User: The target is a helicase C-terminal domain-containing protein from the Chlorella clade.

Target sequence: MDNSKGHALRQFYVAVSSAENKLATLLDLLRAFEAAAPLALVACCGSRDSLDAVVAAVASVPHCRVWVLHAELSEREVEATVRHYRAACQPHPRHQQQQHAQQPADGQAPLPQPHQQQQAAGGGDGGEQQGRRRRPLADGEEGELSPREAARRVAAAKPFVAVLAATDACLRVLPKELLPLSPTLLISYDLPTRKDVYLRRISHVLGSRSSAGGQRLAVTFACAGQLDEFRQVEEFSEKPIEEMPVHVSDIFAAPA

Starting minibinder: MFDVEKVTDEKDLFRLRHKVWRAYRREARELKDPEERRELRKYYQKRARELYAEARRRIRRRR

Predicted structure:
């Protein structure tokens, strides 16, 4: 019993009046999570119809980006999707940064590589202007940014909520190299219908204590007409699931 | 206004919880002042506890 303390799973439920209200409730939750961005979550759906509805809804939320896992994807597509999701969730854009880090972050790399594809964004400016030095480059002046300033802007890019929406069917067949998905939060948009589905969501999305050492968080949507099914999920969990606090960001606070 | 007097079973309590949560979210979205938001949060935390306790008492009386 107590040997699982380091694997403690904090679970909350969102009460929903009826199935018709689930999508609107998800949207309200995602809007509330804007303040918690950057935030990575995985939404588990029990059917393709639920997946399609969730994906369309998340795509309509400006501060959200959505990735999709369903059974019709090839293994290569699944791997690419998971890797892209993880890269987008990293707080340090390390892989691209390695090539350019030396120039942007500390203003060191005056060696703007030829990706002077500085993209337009960079307008290839500057040189002359002077800016500031050189290697600095110059101080940017208003319309143009030094590499150091550009790196700061990239680092301050608007945070978003990353949503990986997945069916249980796809979760079941994910390659082990991709597991666990390790978001901050698991959302069970549809109740798991069996204990093995429940346990797979926990293991494949949140992992075990040894995978991260961090807190594992889950939110479950439960409709008033699904009370028996919800109590069954509490049995799968072997403990009661707490009500979601009215101020939903409280779930991210460390327990006392 | 929350209709706690209509609560007869746990399904009604789930519906009440949903209404309280939505009301809080709607009102919180319209406030920009951090202090007003904090007071709204306190109000709803207290109000929710009171409503749910009353709802549970009503459910017990009908059993």
């Amino acid at each position: 019993m107590d040997n699982s303390k380091g694997h403690a799973l904090r679970q909350f439920y969102v009460a929903v009046s009826s199935a018709e209200n689930k999508l609107a409730t998800l949207l309200d939750l995602l809007r509330a999570f804007e303040a918690a961005a950057p935030l990575a979550l995985v939404a588990c759906c029990g059917s393709r119809d639920s997946l399609d509805a969730v994906v369309a809804a998340v795509a309509s939320v400006p501060h959200c980006r959505v990735w999709v896992l369903h059974a019709e994807l090839s293994e290569r597509e699944v791997e690419a999707t998971v890797r892209h999701y993880r890269a987008a969730c990293q707080p340090h854009p390390r892989h691209q940064q390695q090539q350019h880090a030396q120039q942007p972050a500390d203003g060191q790399a005056p060696l703007p590589q030829p990706h002077q594809q500085q993209q337009a964004a960079g307008g290839g400016d500057g040189g002359e202007q002077q800016g500031r030095r050189r290697r600095p480059l110059a101080d940017g002046e208003e319309g143009e940014l030094s590499p150091r300033e550009a790196a700061r802007r990239v680092a301050a890019a608007k945070p978003f909520v990353a949503v990986l929406a997945a069916t249980d069917a796809c979760l079941r067949v994910l390659p082990k190299e991709l597991l666990p998905l390790s978001p901050t939060l698991l959302i069970s948009y549809d109740l798991p219908t069996r204990k093995d589905v429940y346990l797979r969501r926990i293991s494949h999305v949140l992992g075990s204590r040894s995978s991260a050492g961090g807190q594992r968080l889950a939110v479950t949507f439960a409709c008033a007409g699904q009370l028996d099914e919800f109590r069954q999920v509490e049995e799968f969990s072997e403990k009661p699931i707490e009500e979601m606090p009215v101020h939903v960001s409280d779930i991210f606070a460390a327990p006392a | 206004m929350f209709d706690v007097e209509k609560v007869t079973d746990e399904k009604d309590l789930f519906r009440l919880r949903h209404k309280v949560w939505r009301a809080y979210r709607r009102e919180a979205r319209e406030l920009k002042d951090p202090e007003e938001r904090r007071e709204l949060r306190k109000y709803y935390q207290k109000r929710a506890r009171e409503l749910y306790a009353e709802a549970r008492r009503r459910i017990r009386r009908r059993r």

Model: The structures here are predictions, and every verdict on binding is computed from their interfaces rather than measured.

User: What does A28Y, in the binder's first helix, do?

Model: The design is more likely to bind, by the model. A28 has no consistent contact, whereas tyrosine reaches the target's loop residue H247, probably giving it a broad ring to rest against. Binder W21 also gains a hydrogen bond to the target's V246 backbone. A28Y is carried forward.

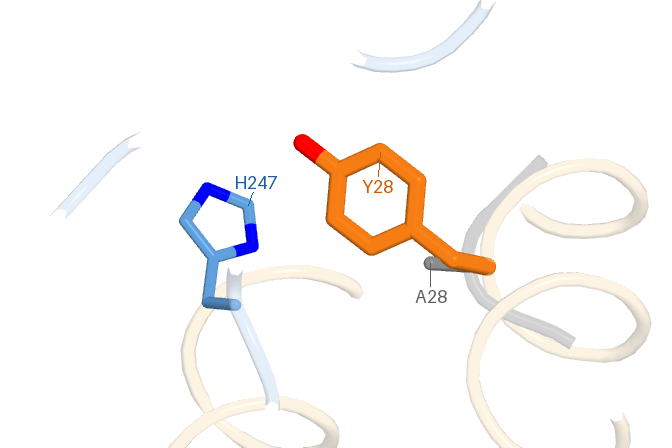
A28Y beside target H247, with the old side chain gray, the new one orange and target residues blue. In every panel, a dashed line is a polar contact in that particular model; the text goes by what most predictions agree on, which may be fewer bonds.

User: What about E10W, earlier in that helix?

Model: Binding becomes far less likely, by the model. E10 forms a salt bridge with target R231, which neutral, bulky tryptophan cannot replace. The complex is too uncertain to say where W10 sits, and E10 stays.

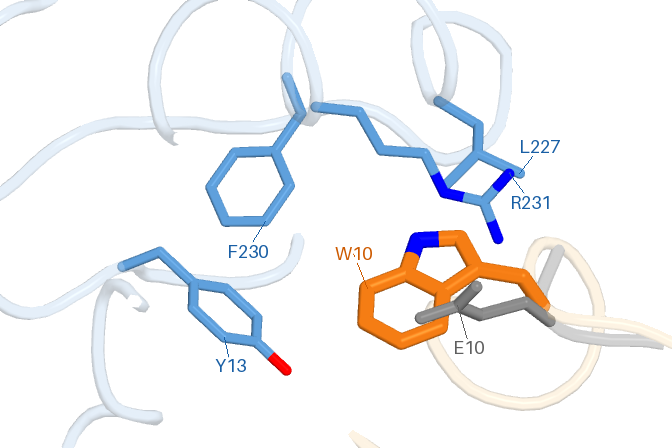
E10W with target Y13, L227, F230 and R231.

User: And R17H together with H18Y?

Model: This pair is less likely to bind than the best design so far, by the model. R17 touches target Y13, A15 and E243, with a hydrogen bond to Y13 and a salt bridge to E243; the shorter histidine keeps only A15. Y18 still lies against target V16, S17 and N21, but lacks H18's hydrogen bonds to S17 and T25. Either substitution could be responsible, and neither is kept.

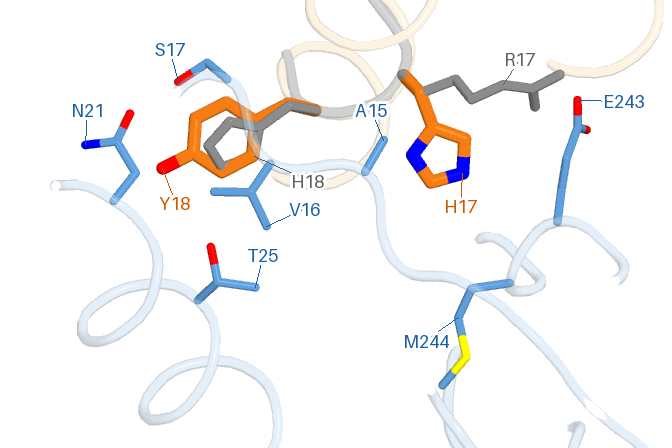
R17H and H18Y near target A15, S17, T25 and E243.

User: How does H18F fare alone?

Model: The model finds binding about as likely as before. Phenylalanine covers the same target residues, A15, V16, S17 and N21, without the hydrogen bonds. That suggests a ring's fit can make up for histidine's polar contacts. With no gain, H18 remains.

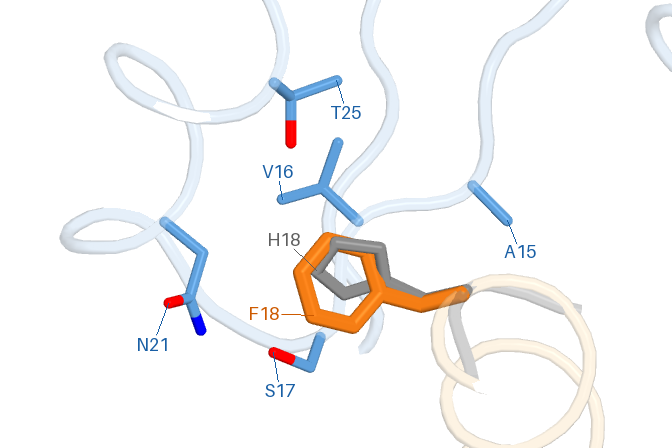
H18F with target A15, V16, S17, N21 and T25.

User: What happens with E10K plus R56Y in the second helix?

Model: The predicted chance of binding falls. K10 puts a positive charge near target R231, replacing attraction with repulsion. R56 only grazes target E243, and Y56 finds no regular partner. The charge reversal is the likelier cause, consistent with E10W, though this step does not isolate it. Both are dropped.

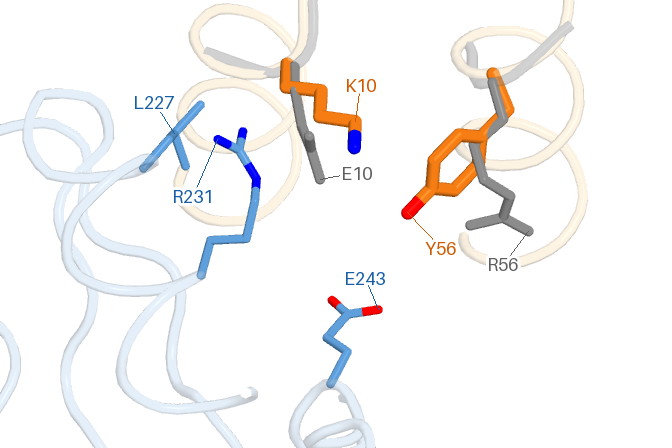
E10K and R56Y with target L227, R231 and E243.

User: Does R29K, in the first helix, change anything?

Model: By the model, the odds of binding hardly move. Lysine keeps the charge but loses R29's salt bridge with target D28, so that bridge appears dispensable. The best design so far stands.

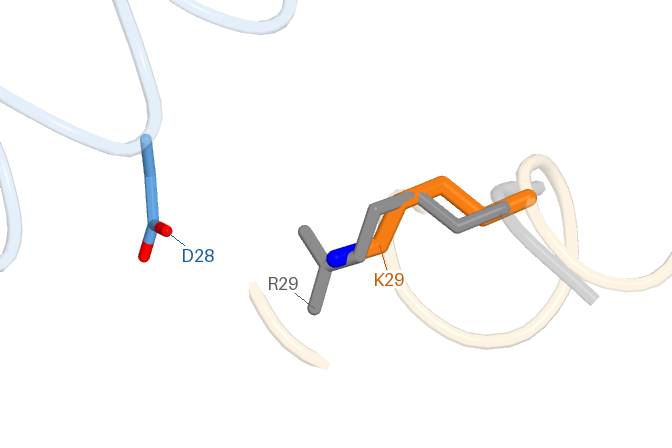
R29K beside target D28.

User: And L13Y, in the same helix?

Model: This one is more likely to bind, by the model. Leucine makes no lasting contact, while tyrosine lies against target E243 and hydrogen-bonds to it, a good pairing of hydroxyl and carboxylate. Binder R17 trades its contacts with the target's own Y13 for a hydrogen bond to the target's M244 backbone. L13Y joins A28Y.

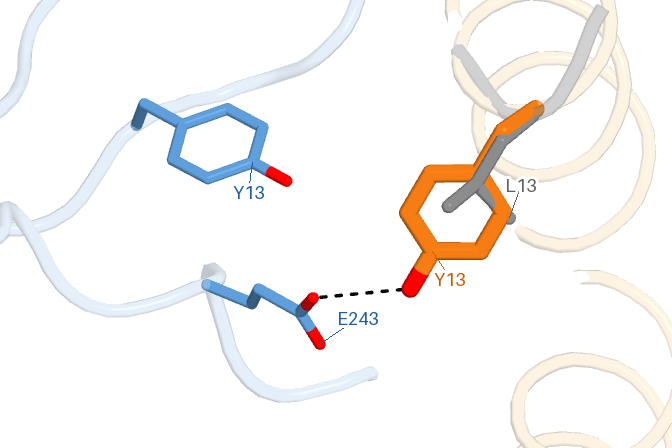
Binder L13Y with target Y13 and E243.

User: What does R41H do in the second helix?

Model: It leaves the design much less likely to bind, by the model. Histidine still touches target H247 but loses the salt bridge to target D250, and binder Q45 loses its hydrogen bond to D250 too. Arginine's reach and positive charge seem to secure this end of the interface, so it stays.

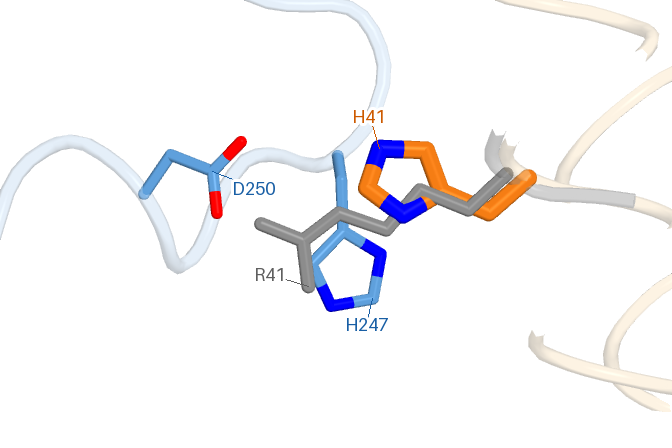
R41H with target H247 and D250.

User: What if R25D is combined with R41V?

Model: Predicted binding is far less likely. R25 gives up its contact with target A32, R41 gives up H247 and D250, and neither replacement holds on to the target. Given R41H, losing R41 may be enough to explain this, leaving the aspartate's share unknown. The pair is discarded.

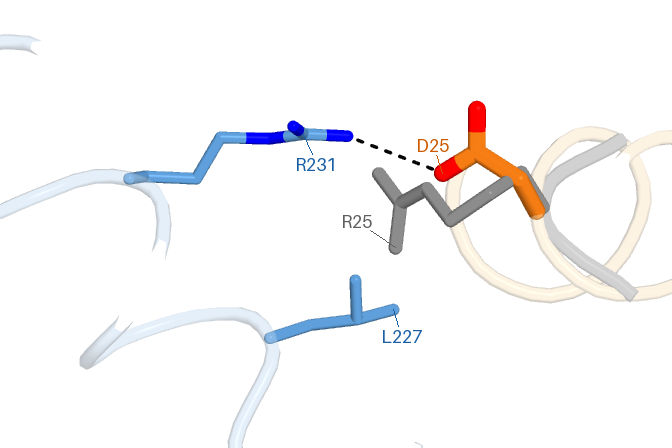
R25D, with the old binder laid onto the new pose and target L227 and R231 drawn.

User: How about F14V, in the first helix?

Model: The model rates it about equally likely to bind. F14 sits in a largely hydrophobic patch that includes target Y13, A15, A222, C223, A224 and L227. Valine retains only A15, A224 and L227. Those may be sufficient, but the contacts do not really explain why the loss costs so little. F14 is retained.

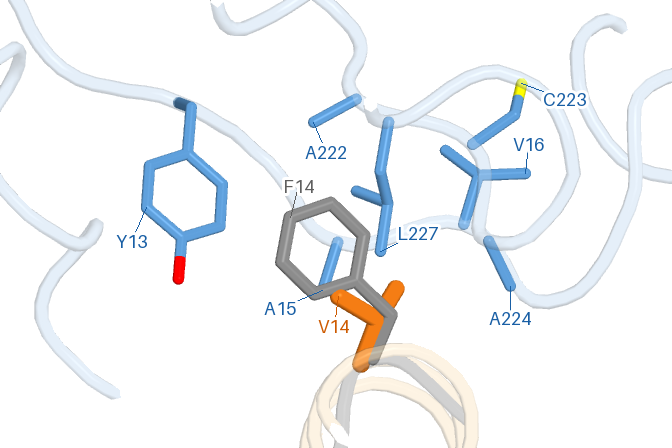
F14V among target Y13, A15, A222, C223, A224 and L227.

User: And H18I?

Model: The likelihood of binding drops sharply, by the model. Isoleucine touches target A15, V16 and S17 but loses N21 and the hydrogen bonds, while binder R15 comes away from target S17 and A224. Phenylalanine is tolerated without those hydrogen bonds, so shape is the more plausible problem: a branched chain substitutes poorly for a flat ring. H18 stays.

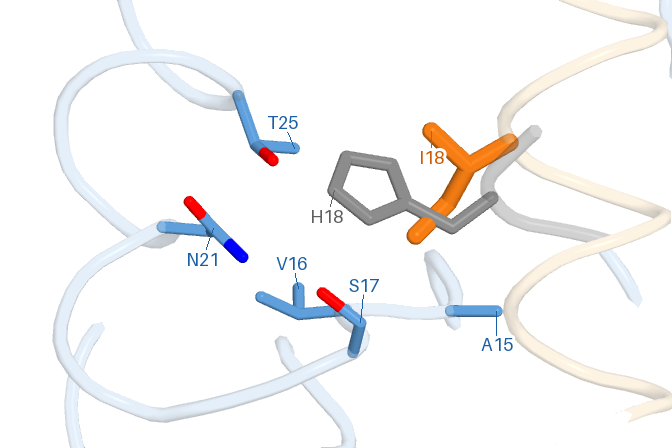
H18I with target A15, V16, S17, N21 and T25.

User: What comes of R17I with W21Y?

Model: Together they make binding much less likely, by the model. Isoleucine cannot reproduce R17's salt bridge to target E243 or its hydrogen bond to the M244 backbone. Tyrosine is smaller than W21, which spans target D28, L29, V246 and V248. No reliable binding arrangement emerges, so the blame cannot be divided, and neither is adopted.

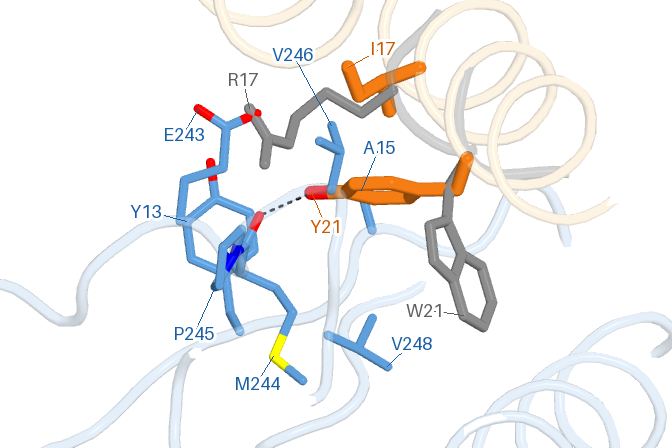
R17I and W21Y near target A15, E243, M244, V246 and V248.

User: And R15K, also in the first helix?

Model: The predicted chance of binding is essentially unchanged. Lysine rests against target S17 and A224 just as arginine does, suggesting that either long side chain serves. R15 is left in place.

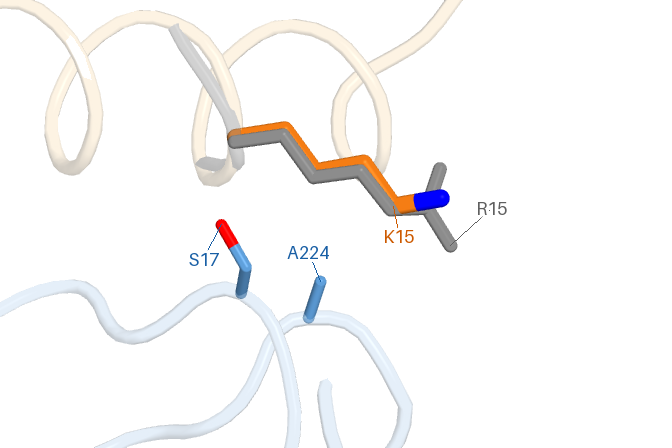
R15K with target S17 and A224.

User: What about R25Q in the first helix with Y52R in the second?

Model: By the model, this design is more likely to bind. Position 25 leaves target A32, and the glutamine instead meets target D28 and hydrogen-bonds through its amide to the V246 backbone. Y52 has no stable contact at this stage, whereas R52 forms a salt bridge with target E243, as binder R56 loses its own. Binder W21 adds contact with target M244 and moves its backbone hydrogen bond from V246 to P245. The credit belongs to the pair, and both are carried forward.

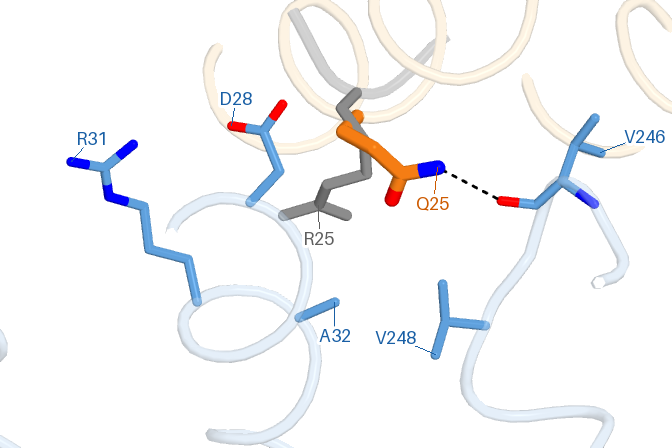
R25Q with target D28, R31, A32, V246 and V248.

User: How do Y28V and Y44L fare together?

Model: They make the design less likely to bind, by the model. V28 does not reach target H247, and L44, in the second helix, loses tyrosine's slight touch on target V246. Binder R41's salt bridge with D250 also disappears. This fits the earlier benefit of Y28, although Y44L may contribute. Both tyrosines stay.

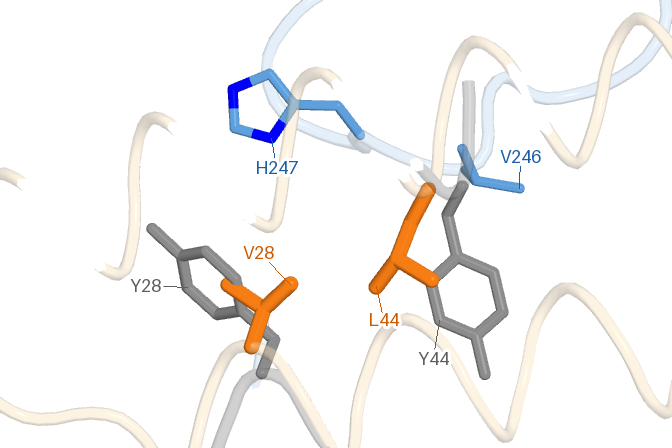
Y28V and Y44L with target V246 and H247.

User: And R52G?

Model: Binding is about as likely either way, by the model. Glycine has no side chain and gives up the salt bridge with target E243. That bridge therefore seems optional, hinting that R25Q matters more in the earlier pair. R52 remains.

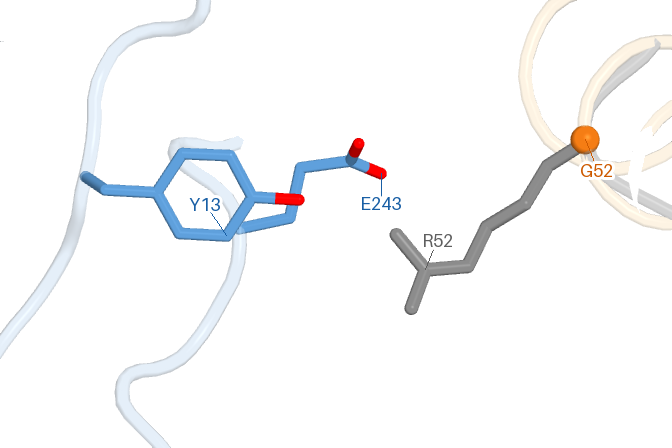
R52G with target Y13 and E243.

User: Which design is best overall?

Model: The one carrying L13Y, R25Q, A28Y and Y52R. By the model, it is far more likely to bind than the start, and its interface is predicted with confidence.

Its sequence: MFDVEKVTDEKDYFRLRHKVWRAYQREYRELKDPEERRELRKYYQKRARELRAEARRRIRRRR

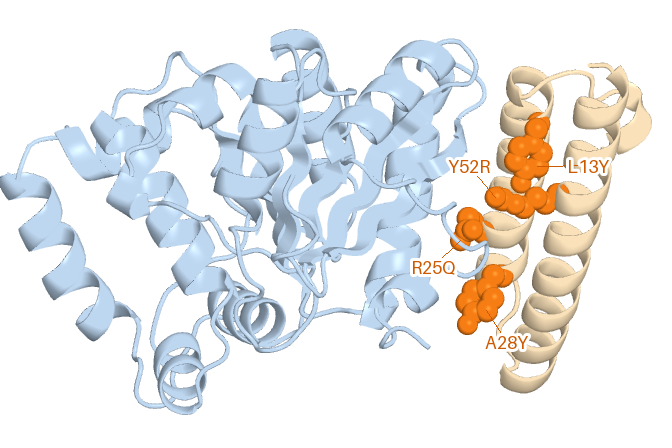
The final complex, target pale blue and binder pale orange, with side chains that differ from the start as orange spheres.

User: What does this target want from a binder?

Model: The predictions favor an acidic residue at binder position 10, facing target R231, and arginine at 41, facing target D250. Position 18 prefers histidine or phenylalanine against target V16, S17 and N21. Along the target's stretch from E243 to H247, they favor tyrosines at binder positions 13 and 28 and probably glutamine at 25. Binder R17 and W21 look worth preserving, though each is changed only in a pair. Positions 14, 15, 29 and 52 tolerate the replacements tried.

The predictions argue against tryptophan or a positive charge at 10, isoleucine at 18, and shorter side chains at 41 and probably 28.